Student: The target is an acyl carrier protein from Microbispora.

Target sequence: MDVDALVERINDFIGRHAGHAPESIDTDIFEQGYVSSIFSVNILTWVEKTFGLEVLSEDLRIDNFRTVRSIADFIERKQAASATQ

Starting antibody Fv, numbered sequentially along its heavy (H:) and light (L:) chains: VH: EVQLVESGAEVKKPGASVKVSCKASGYTFTIYYIHWVRQAPGQRLEWMGWIDPLSRITKYSQKFQDRVTITRDTSASTAYMELSSLRSEDTAIYYCARTDEYYDLDNNTLVPTPLDYWGQGTLVTVSS VL: QSALTQPASVSGSPGQSITISCTGTSSDIGGYNYVSWFQQHPGKAPKLMLYDVSKRPSGVSSRFSGSKSGNTASLTISGLQAEDEADYYCSSGTSSNTLVFGGGTKLTVL

Folding the sequences together gives this model.
């Protein structure tokens, strides 16, 4: 998967909700007020539908969704796990 | 400037396959979906399917799902549509078009619209 | 998958207003606001005129407007001009993440 394009896709998703993209891929989008912490549910659903992933209950950790980097890392981990099965 | 440039016209015999290409430029290819839409002479637009170039996920119209394959090559910024088992009624202009990825938070669903930029169309003629 | 229903043709005189209807179901037009309208001149690719029911892309004249009520979307063209003579198609996203087109309407400017 093209990581730069994945980051751009995530920036676009967050930016549409927050009105502008996070300042960097390491910006905490909840602490900096871009979105509320309940928005993690929207991120999860978006990831499942956009990338065809099964998100399990153990994946429902806010730390997976705090930054553009962590969201990208989460998607890549889930994609890799699906490929090895 | 956003452009979608399709491959040239094709003449095919019944039972053959055709593969049409759609080369994108002027934007980041992997962040926009590519749709394929056809139009037989004097007839309506028919949606065939879409591909997400980033994830490779596709969605096909039920009418075409047994005969159409949509693919892409990200290094060439190019999408492809292959239609197999051609018949004379497959004679049509085949368009590619793009849409911004749009997710409807209220309905928790992907939105496959709008088709904001279109290729010029590729005429495929199927005759014996 | 059902097509959206449009009238086969409409006509109007220069300067008049006309409306083209597009009727679907609760699975498309009725349930969502994903309606687009396309203008197609002979030999040309379709051009996006409206999206999300009523939004105009940059460069599209304000003479083109859109609305929706229930399962029916409408395109209204005011101040008709000869160049508006074309085929017009509606489209909608669906609950299954697919796209559906209307049958098209031929607009004649008399």

Tutor: The structures and binding effects are computed, not measured, and may be mistaken.

Student: H:Asp100 forms a salt bridge with the target's Arg16, and H:Leu105 rests against its Phe13, His17 and Asn42. Should I expect H:D100P+H:L105S to leave binding intact, or change it?

Tutor: Expect it roughly intact. The proline makes no lasting contact and the serine only grazes Phe13 and Asn42, so neither original side chain seems essential. The starting design remains the incumbent.

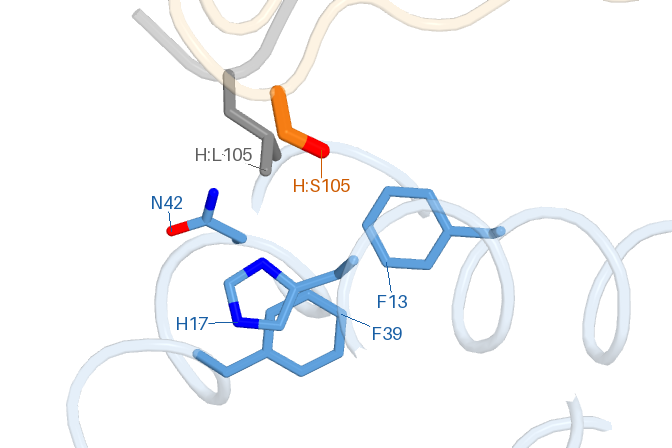
H:L105S beside Phe13, His17, Phe39 and Asn42, with the old side chain gray, the new orange and the target's residues blue. In every panel, a dashed line is a polar contact in that particular model; the discussion ignores those that don't recur across predictions.

Student: H:Ile57, in CDR-H2, leans on the target's Phe51. Good or bad for binding: H:I57P?

Tutor: Bad, by prediction, so it is dropped. No reliable binding arrangement emerges. Proline may cover the aromatic ring less well or distort the loop.

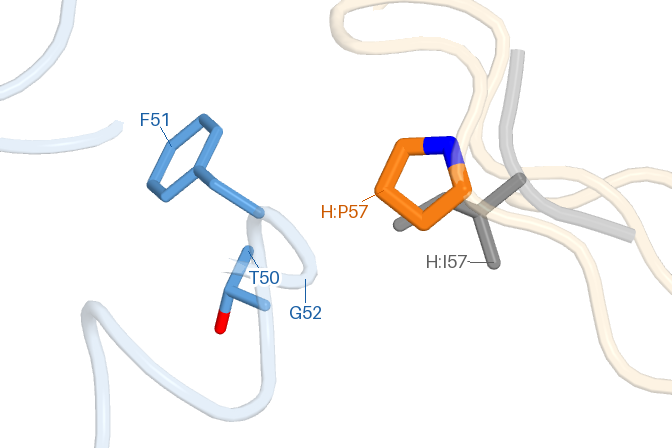
H:I57P near the target's Thr50, Phe51 and Gly52.

Student: H:Asp52, in the same loop, pairs with the target's Arg9. What is your best estimate: does H:D52S strengthen, weaken or preserve binding?

Tutor: Weakens it greatly, by this estimate. The placement becomes uncertain, probably because neutral serine cannot balance arginine's charge.

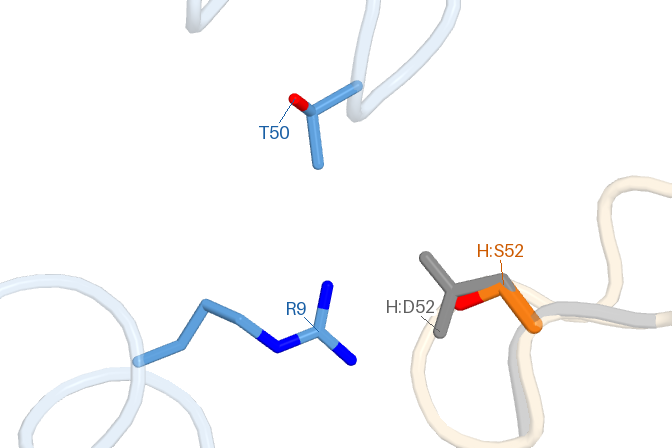
H:D52S overlaid on the incumbent's pose, by the target's Arg9 and Thr50.

Student: Any binding benefit from H:D52T, replacing that same partner of Arg9?

Tutor: None. It's a large predicted liability, again without a dependable pose. Both small hydroxyl side chains fare badly, suggesting that the negative charge matters. H:Asp52 stays.

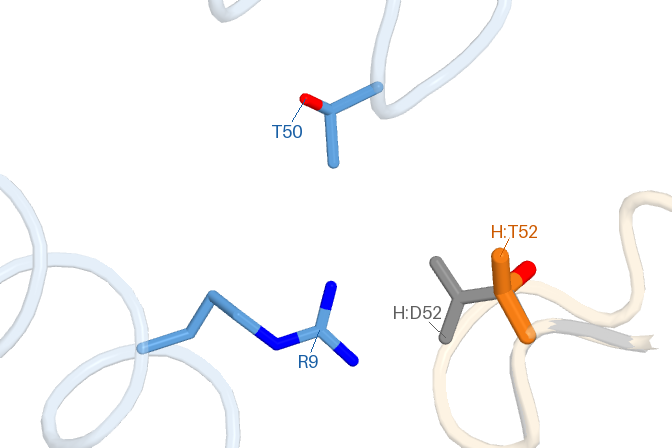
H:D52T overlaid on the incumbent's pose, by the target's Arg9 and Thr50.

Student: H:Ile31 touches the target's Glu8, while H:Leu54 nestles among Met1, Ala5, Leu6, Arg9 and Phe51. Assess whether H:I31Y+H:L54Y damages binding.

Tutor: It does; predicted binding suffers badly, and both are discarded. The complex is poorly defined. Tyrosine may be too bulky for the leucine's niche, but either substitution could be responsible.

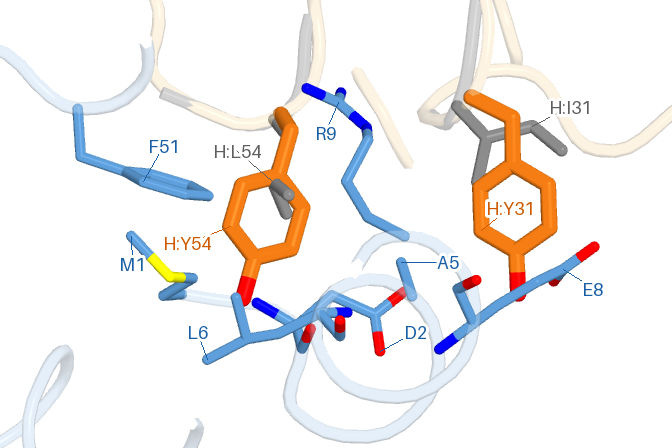
H:I31Y+H:L54Y overlaid on the incumbent's pose, with the target's Met1, Ala5, Leu6, Glu8, Arg9 and Phe51.

Student: H:Tyr33, in CDR-H1, just brushes the target's Arg9 and Thr50. Should I expect H:Y33F to change binding?

Tutor: Yes, for the better in the prediction, making this the incumbent. The phenylalanine has no persistent target contact. Elsewhere, H:Thr30 meets Ala5 and H:Tyr103 hydrogen-bonds to Trp46's backbone, while H:Ile31 leaves Glu8 and H:Glu101 loses its bond to Trp46. Removing the hydroxyl may let neighboring residues resettle, though the contacts give no clear explanation.

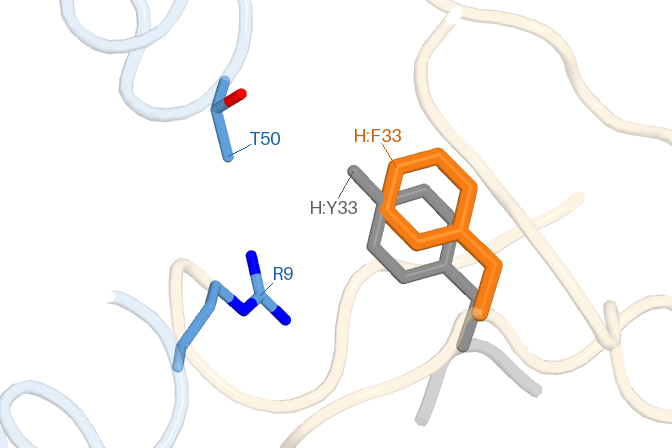
H:Y33F near the target's Arg9 and Thr50.

Student: In CDR-H3, H:Tyr103 lies against the target's Phe13 and Trp46 and makes that backbone bond; H:Val111 has no regular partner. Good or bad: H:Y103E+H:V111Y?

Tutor: Very bad, as modelled, with no convincing pose. Losing the tyrosine's contacts is the likelier cause, but this pair cannot establish that.

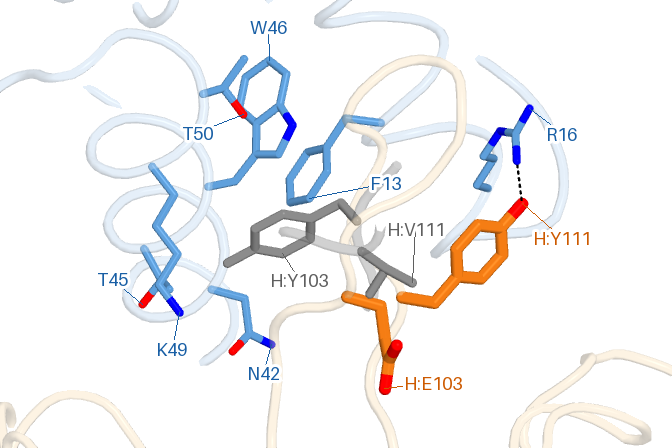
H:Y103E+H:V111Y with the target's Phe13, Arg16, Thr45, Trp46 and Lys49.

Student: And your estimate for H:Y103E alone, replacing the ring that meets Phe13 and Trp46?

Tutor: It sharply weakens predicted binding and leaves the pose unresolved, so this substitution suffices to do the harm. Placing a charge against aromatic rings probably costs both nonpolar contact and favorable hydration.

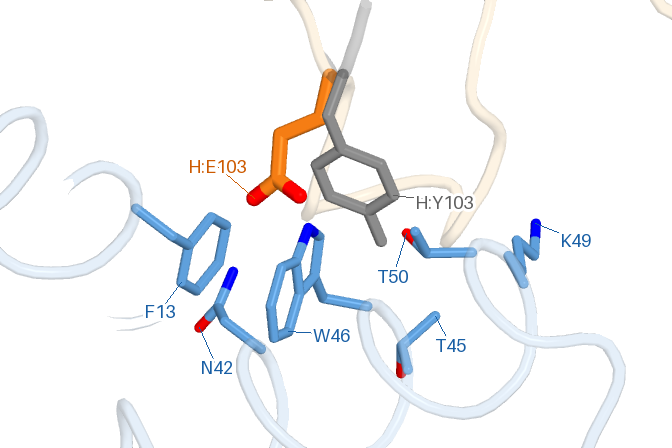
H:Y103E overlaid on the incumbent's pose, among the target's Phe13, Thr45, Trp46 and Lys49.

Student: H:Tyr102 lies along the target's Arg9 and hydrogen-bonds to Trp46, next to H:Tyr103's aromatic contacts. Any benefit from H:Y102A+H:Y103E?

Tutor: None; predicted binding falls steeply, with no trustworthy placement. The glutamate does that alone, so we learn little about the alanine. Both tyrosines remain in the incumbent.

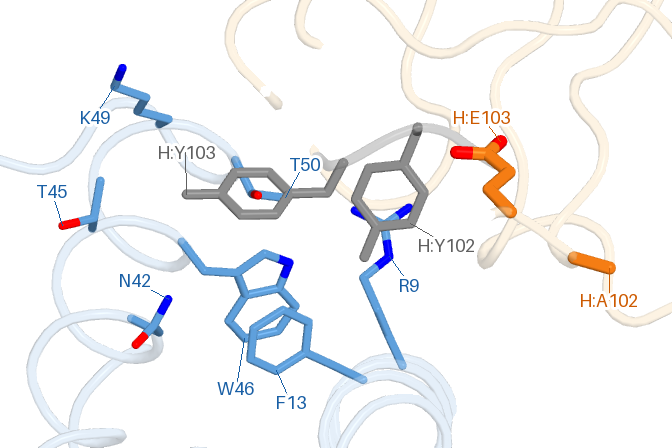
H:Y102A+H:Y103E overlaid on the incumbent's pose, with the target's Arg9, Phe13 and Trp46.

Student: In the incumbent, H:Asp100 hardly reaches the target's Arg16. Assess whether H:D100E damages binding.

Tutor: It does; computed binding suffers, and the aspartate stays. Yet the longer glutamate forms a salt bridge with Arg16. H:Glu101 also regains Trp46, H:Tyr103 touches Thr45 and H:Leu105 touches His17, while H:Thr30 loses Ala5. These contacts don't explain the decline: an added salt bridge guarantees nothing.

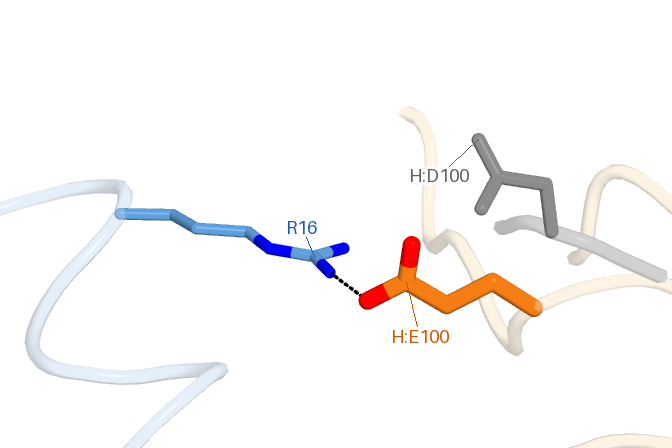
H:D100E by the target's Arg16, with the earlier binder overlaid on the new pose.

Student: H:Leu54 occupies its niche by the target's Met1, Leu6 and Phe51. H:Asn108 touches Thr45 and hydrogen-bonds to Asn42 and, through its backbone, Lys49. What should I expect of H:L54D+H:N108P?

Tutor: A large predicted change for the worse, with no settled pose, so neither is kept. Aspartate brings charge into a mostly oily site, while proline removes the asparagine's amide and constrains the backbone. Either could account for it.

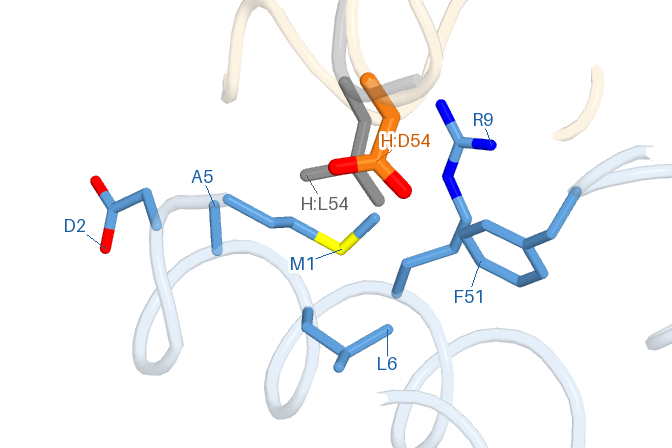
H:L54D overlaid on the incumbent's pose, among the target's Met1, Ala5, Leu6, Arg9 and Phe51.

Student: H:Tyr32 rests on the target's Arg16 and hydrogen-bonds to it; H:Leu105 now contacts Phe13 and Phe39. Good or bad: H:Y32R+H:L105V?

Tutor: Good, by prediction, and both enter the incumbent. Valine fits against His17, Phe39 and Asn42, with a backbone hydrogen bond to Asn42. The arginine sits near Arg16, where like charges should repel. A snugger valine might outweigh that, but the credit cannot be divided.

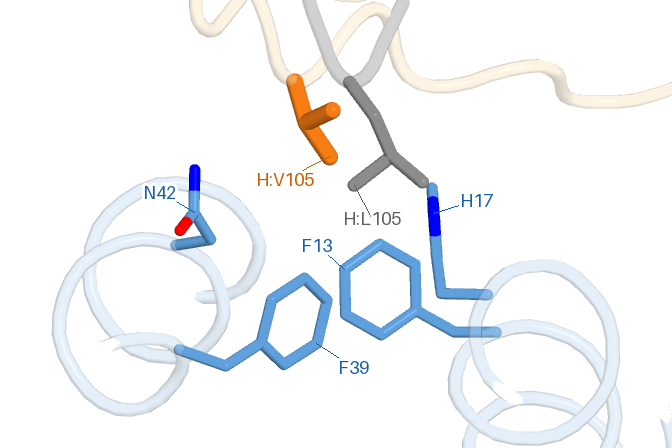
H:L105V among the target's Phe13, His17, Phe39 and Asn42.

Student: H:Thr28 skims the target's Glu8, and H:Val111 still lacks a steady partner. Would you estimate that H:T28S+H:V111Y strengthens, weakens or preserves binding?

Tutor: Strengthens, by this estimate, and both carry forward. Serine hydrogen-bonds to Glu8, perhaps orienting its hydroxyl more freely than threonine. The tyrosine finds no consistent target contact, although an indirect contribution remains possible.

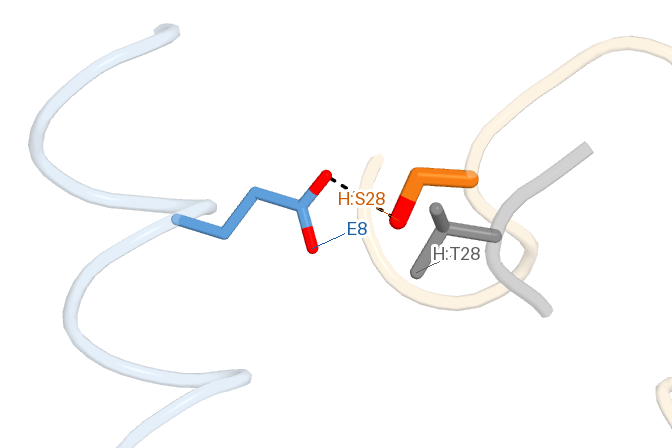
H:T28S beside the target's Glu8.

Student: H:Ser55 touches the target's Phe51. H:Tyr103 contacts Phe13, Trp46 and Lys49 and retains its bond to Trp46's backbone. Any benefit from H:S55H+H:Y103F?

Tutor: None. It's a severe predicted liability without a credible pose, and is set aside. Histidine may crowd Phe51, or the missing hydroxyl may matter; the pair leaves that open.

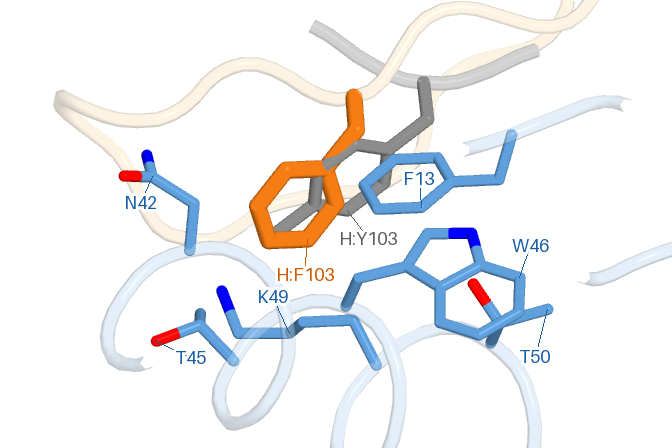
H:Y103F overlaid on the incumbent's pose, among the target's Phe13, Trp46 and Lys49.

Student: H:Glu101 now lies against the target's Arg16 in a salt bridge, and H:Tyr103 holds the same contacts. Assess whether H:E101A+H:Y103E damages binding.

Tutor: It does, heavily, in the prediction, and the incumbent stands. The binder has no well-defined position. Losing the bridge may contribute, but H:Y103E was already very harmful alone.

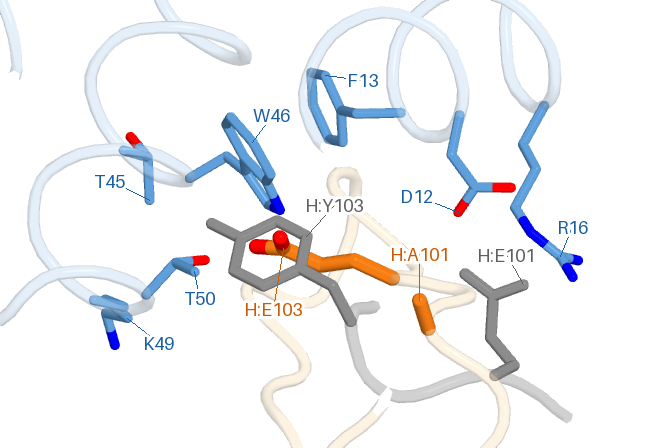
H:E101A+H:Y103E with the target's Asp12, Phe13, Arg16 and Trp46.

Student: H:Tyr102 still touches the target's Arg9 and hydrogen-bonds to Trp46. Should I expect H:Y102M to leave binding intact?

Tutor: Expect a change for the better, giving a new incumbent. Methionine keeps the Arg9 contact without the hydrogen bond. H:Tyr103 gains Thr45 but loses its bond to Trp46's backbone, H:Thr30 leaves Ala5, and H:Val105 packs less against Asn42. A flexible side chain may suit Arg9's hydrocarbon stem, though the contacts alone don't account for the gain.

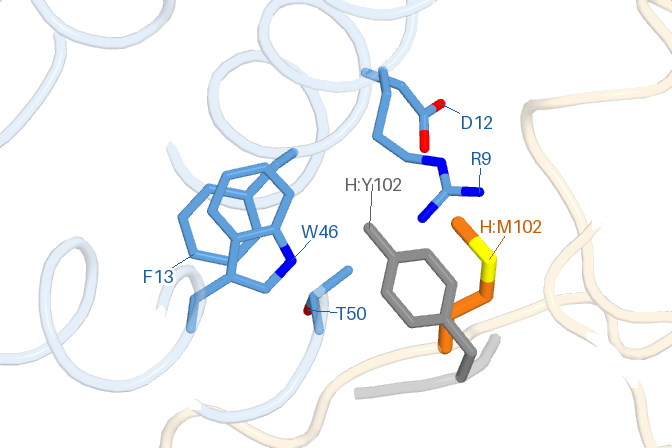
H:Y102M near the target's Arg9, Asp12, Phe13 and Trp46.

Student: Which design is best overall?

Tutor: That one, carrying H:T28S+H:Y32R+H:Y33F+H:Y102M+H:L105V+H:V111Y. It has a confidently modelled interface and is predicted to bind far better than the start.

Its sequence is: VH: EVQLVESGAEVKKPGASVKVSCKASGYSFTIRFIHWVRQAPGQRLEWMGWIDPLSRITKYSQKFQDRVTITRDTSASTAYMELSSLRSEDTAIYYCARTDEMYDVDNNTLYPTPLDYWGQGTLVTVSS VL: QSALTQPASVSGSPGQSITISCTGTSSDIGGYNYVSWFQQHPGKAPKLMLYDVSKRPSGVSSRFSGSKSGNTASLTISGLQAEDEADYYCSSGTSSNTLVFGGGTKLTVL

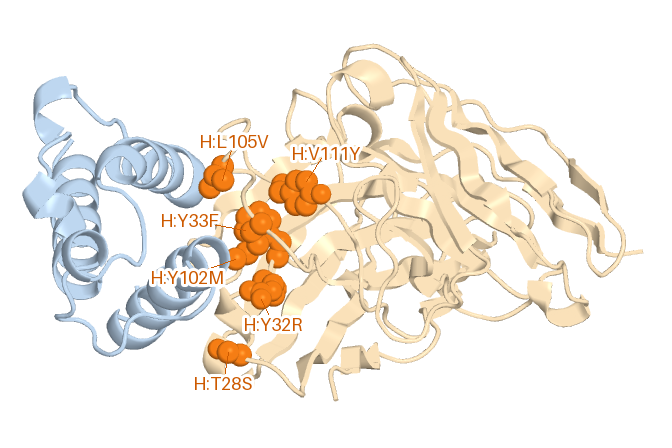
The final complex, with the target pale blue, the binder pale orange and the substituted side chains as orange spheres.

Student: What does this target want from a binder?

Tutor: The predictions favor heavy-chain loops that match a largely helical surface of charges and nonpolar patches. The clearest preferences are acidic H:Asp52 against the target's Arg9 and aromatic H:Tyr103 against Phe13, Thr45, Trp46 and Lys49. Nonpolar H:Leu54 and H:Ile57 cover the patch around Phe51, and flexible H:Met102 lies along Arg9.

Less directly tested are compact H:Val105 by Phe13, His17 and Phe39, and the polar pairings: H:Ser28 with Glu8, H:Glu101 with Arg16, H:Asn108 with Asn42 and Lys49, and H:Arg32, which in the final model forms a salt bridge with Asp12 despite nearby Arg16.

The predictions favor phenylalanine over tyrosine at H:33, and argue against serine or threonine at H:52, proline at H:57, and glutamate at H:100 or H:103. Bulk or charge at H:54 and H:S55H+H:Y103F also look risky, though that evidence comes only from paired substitutions.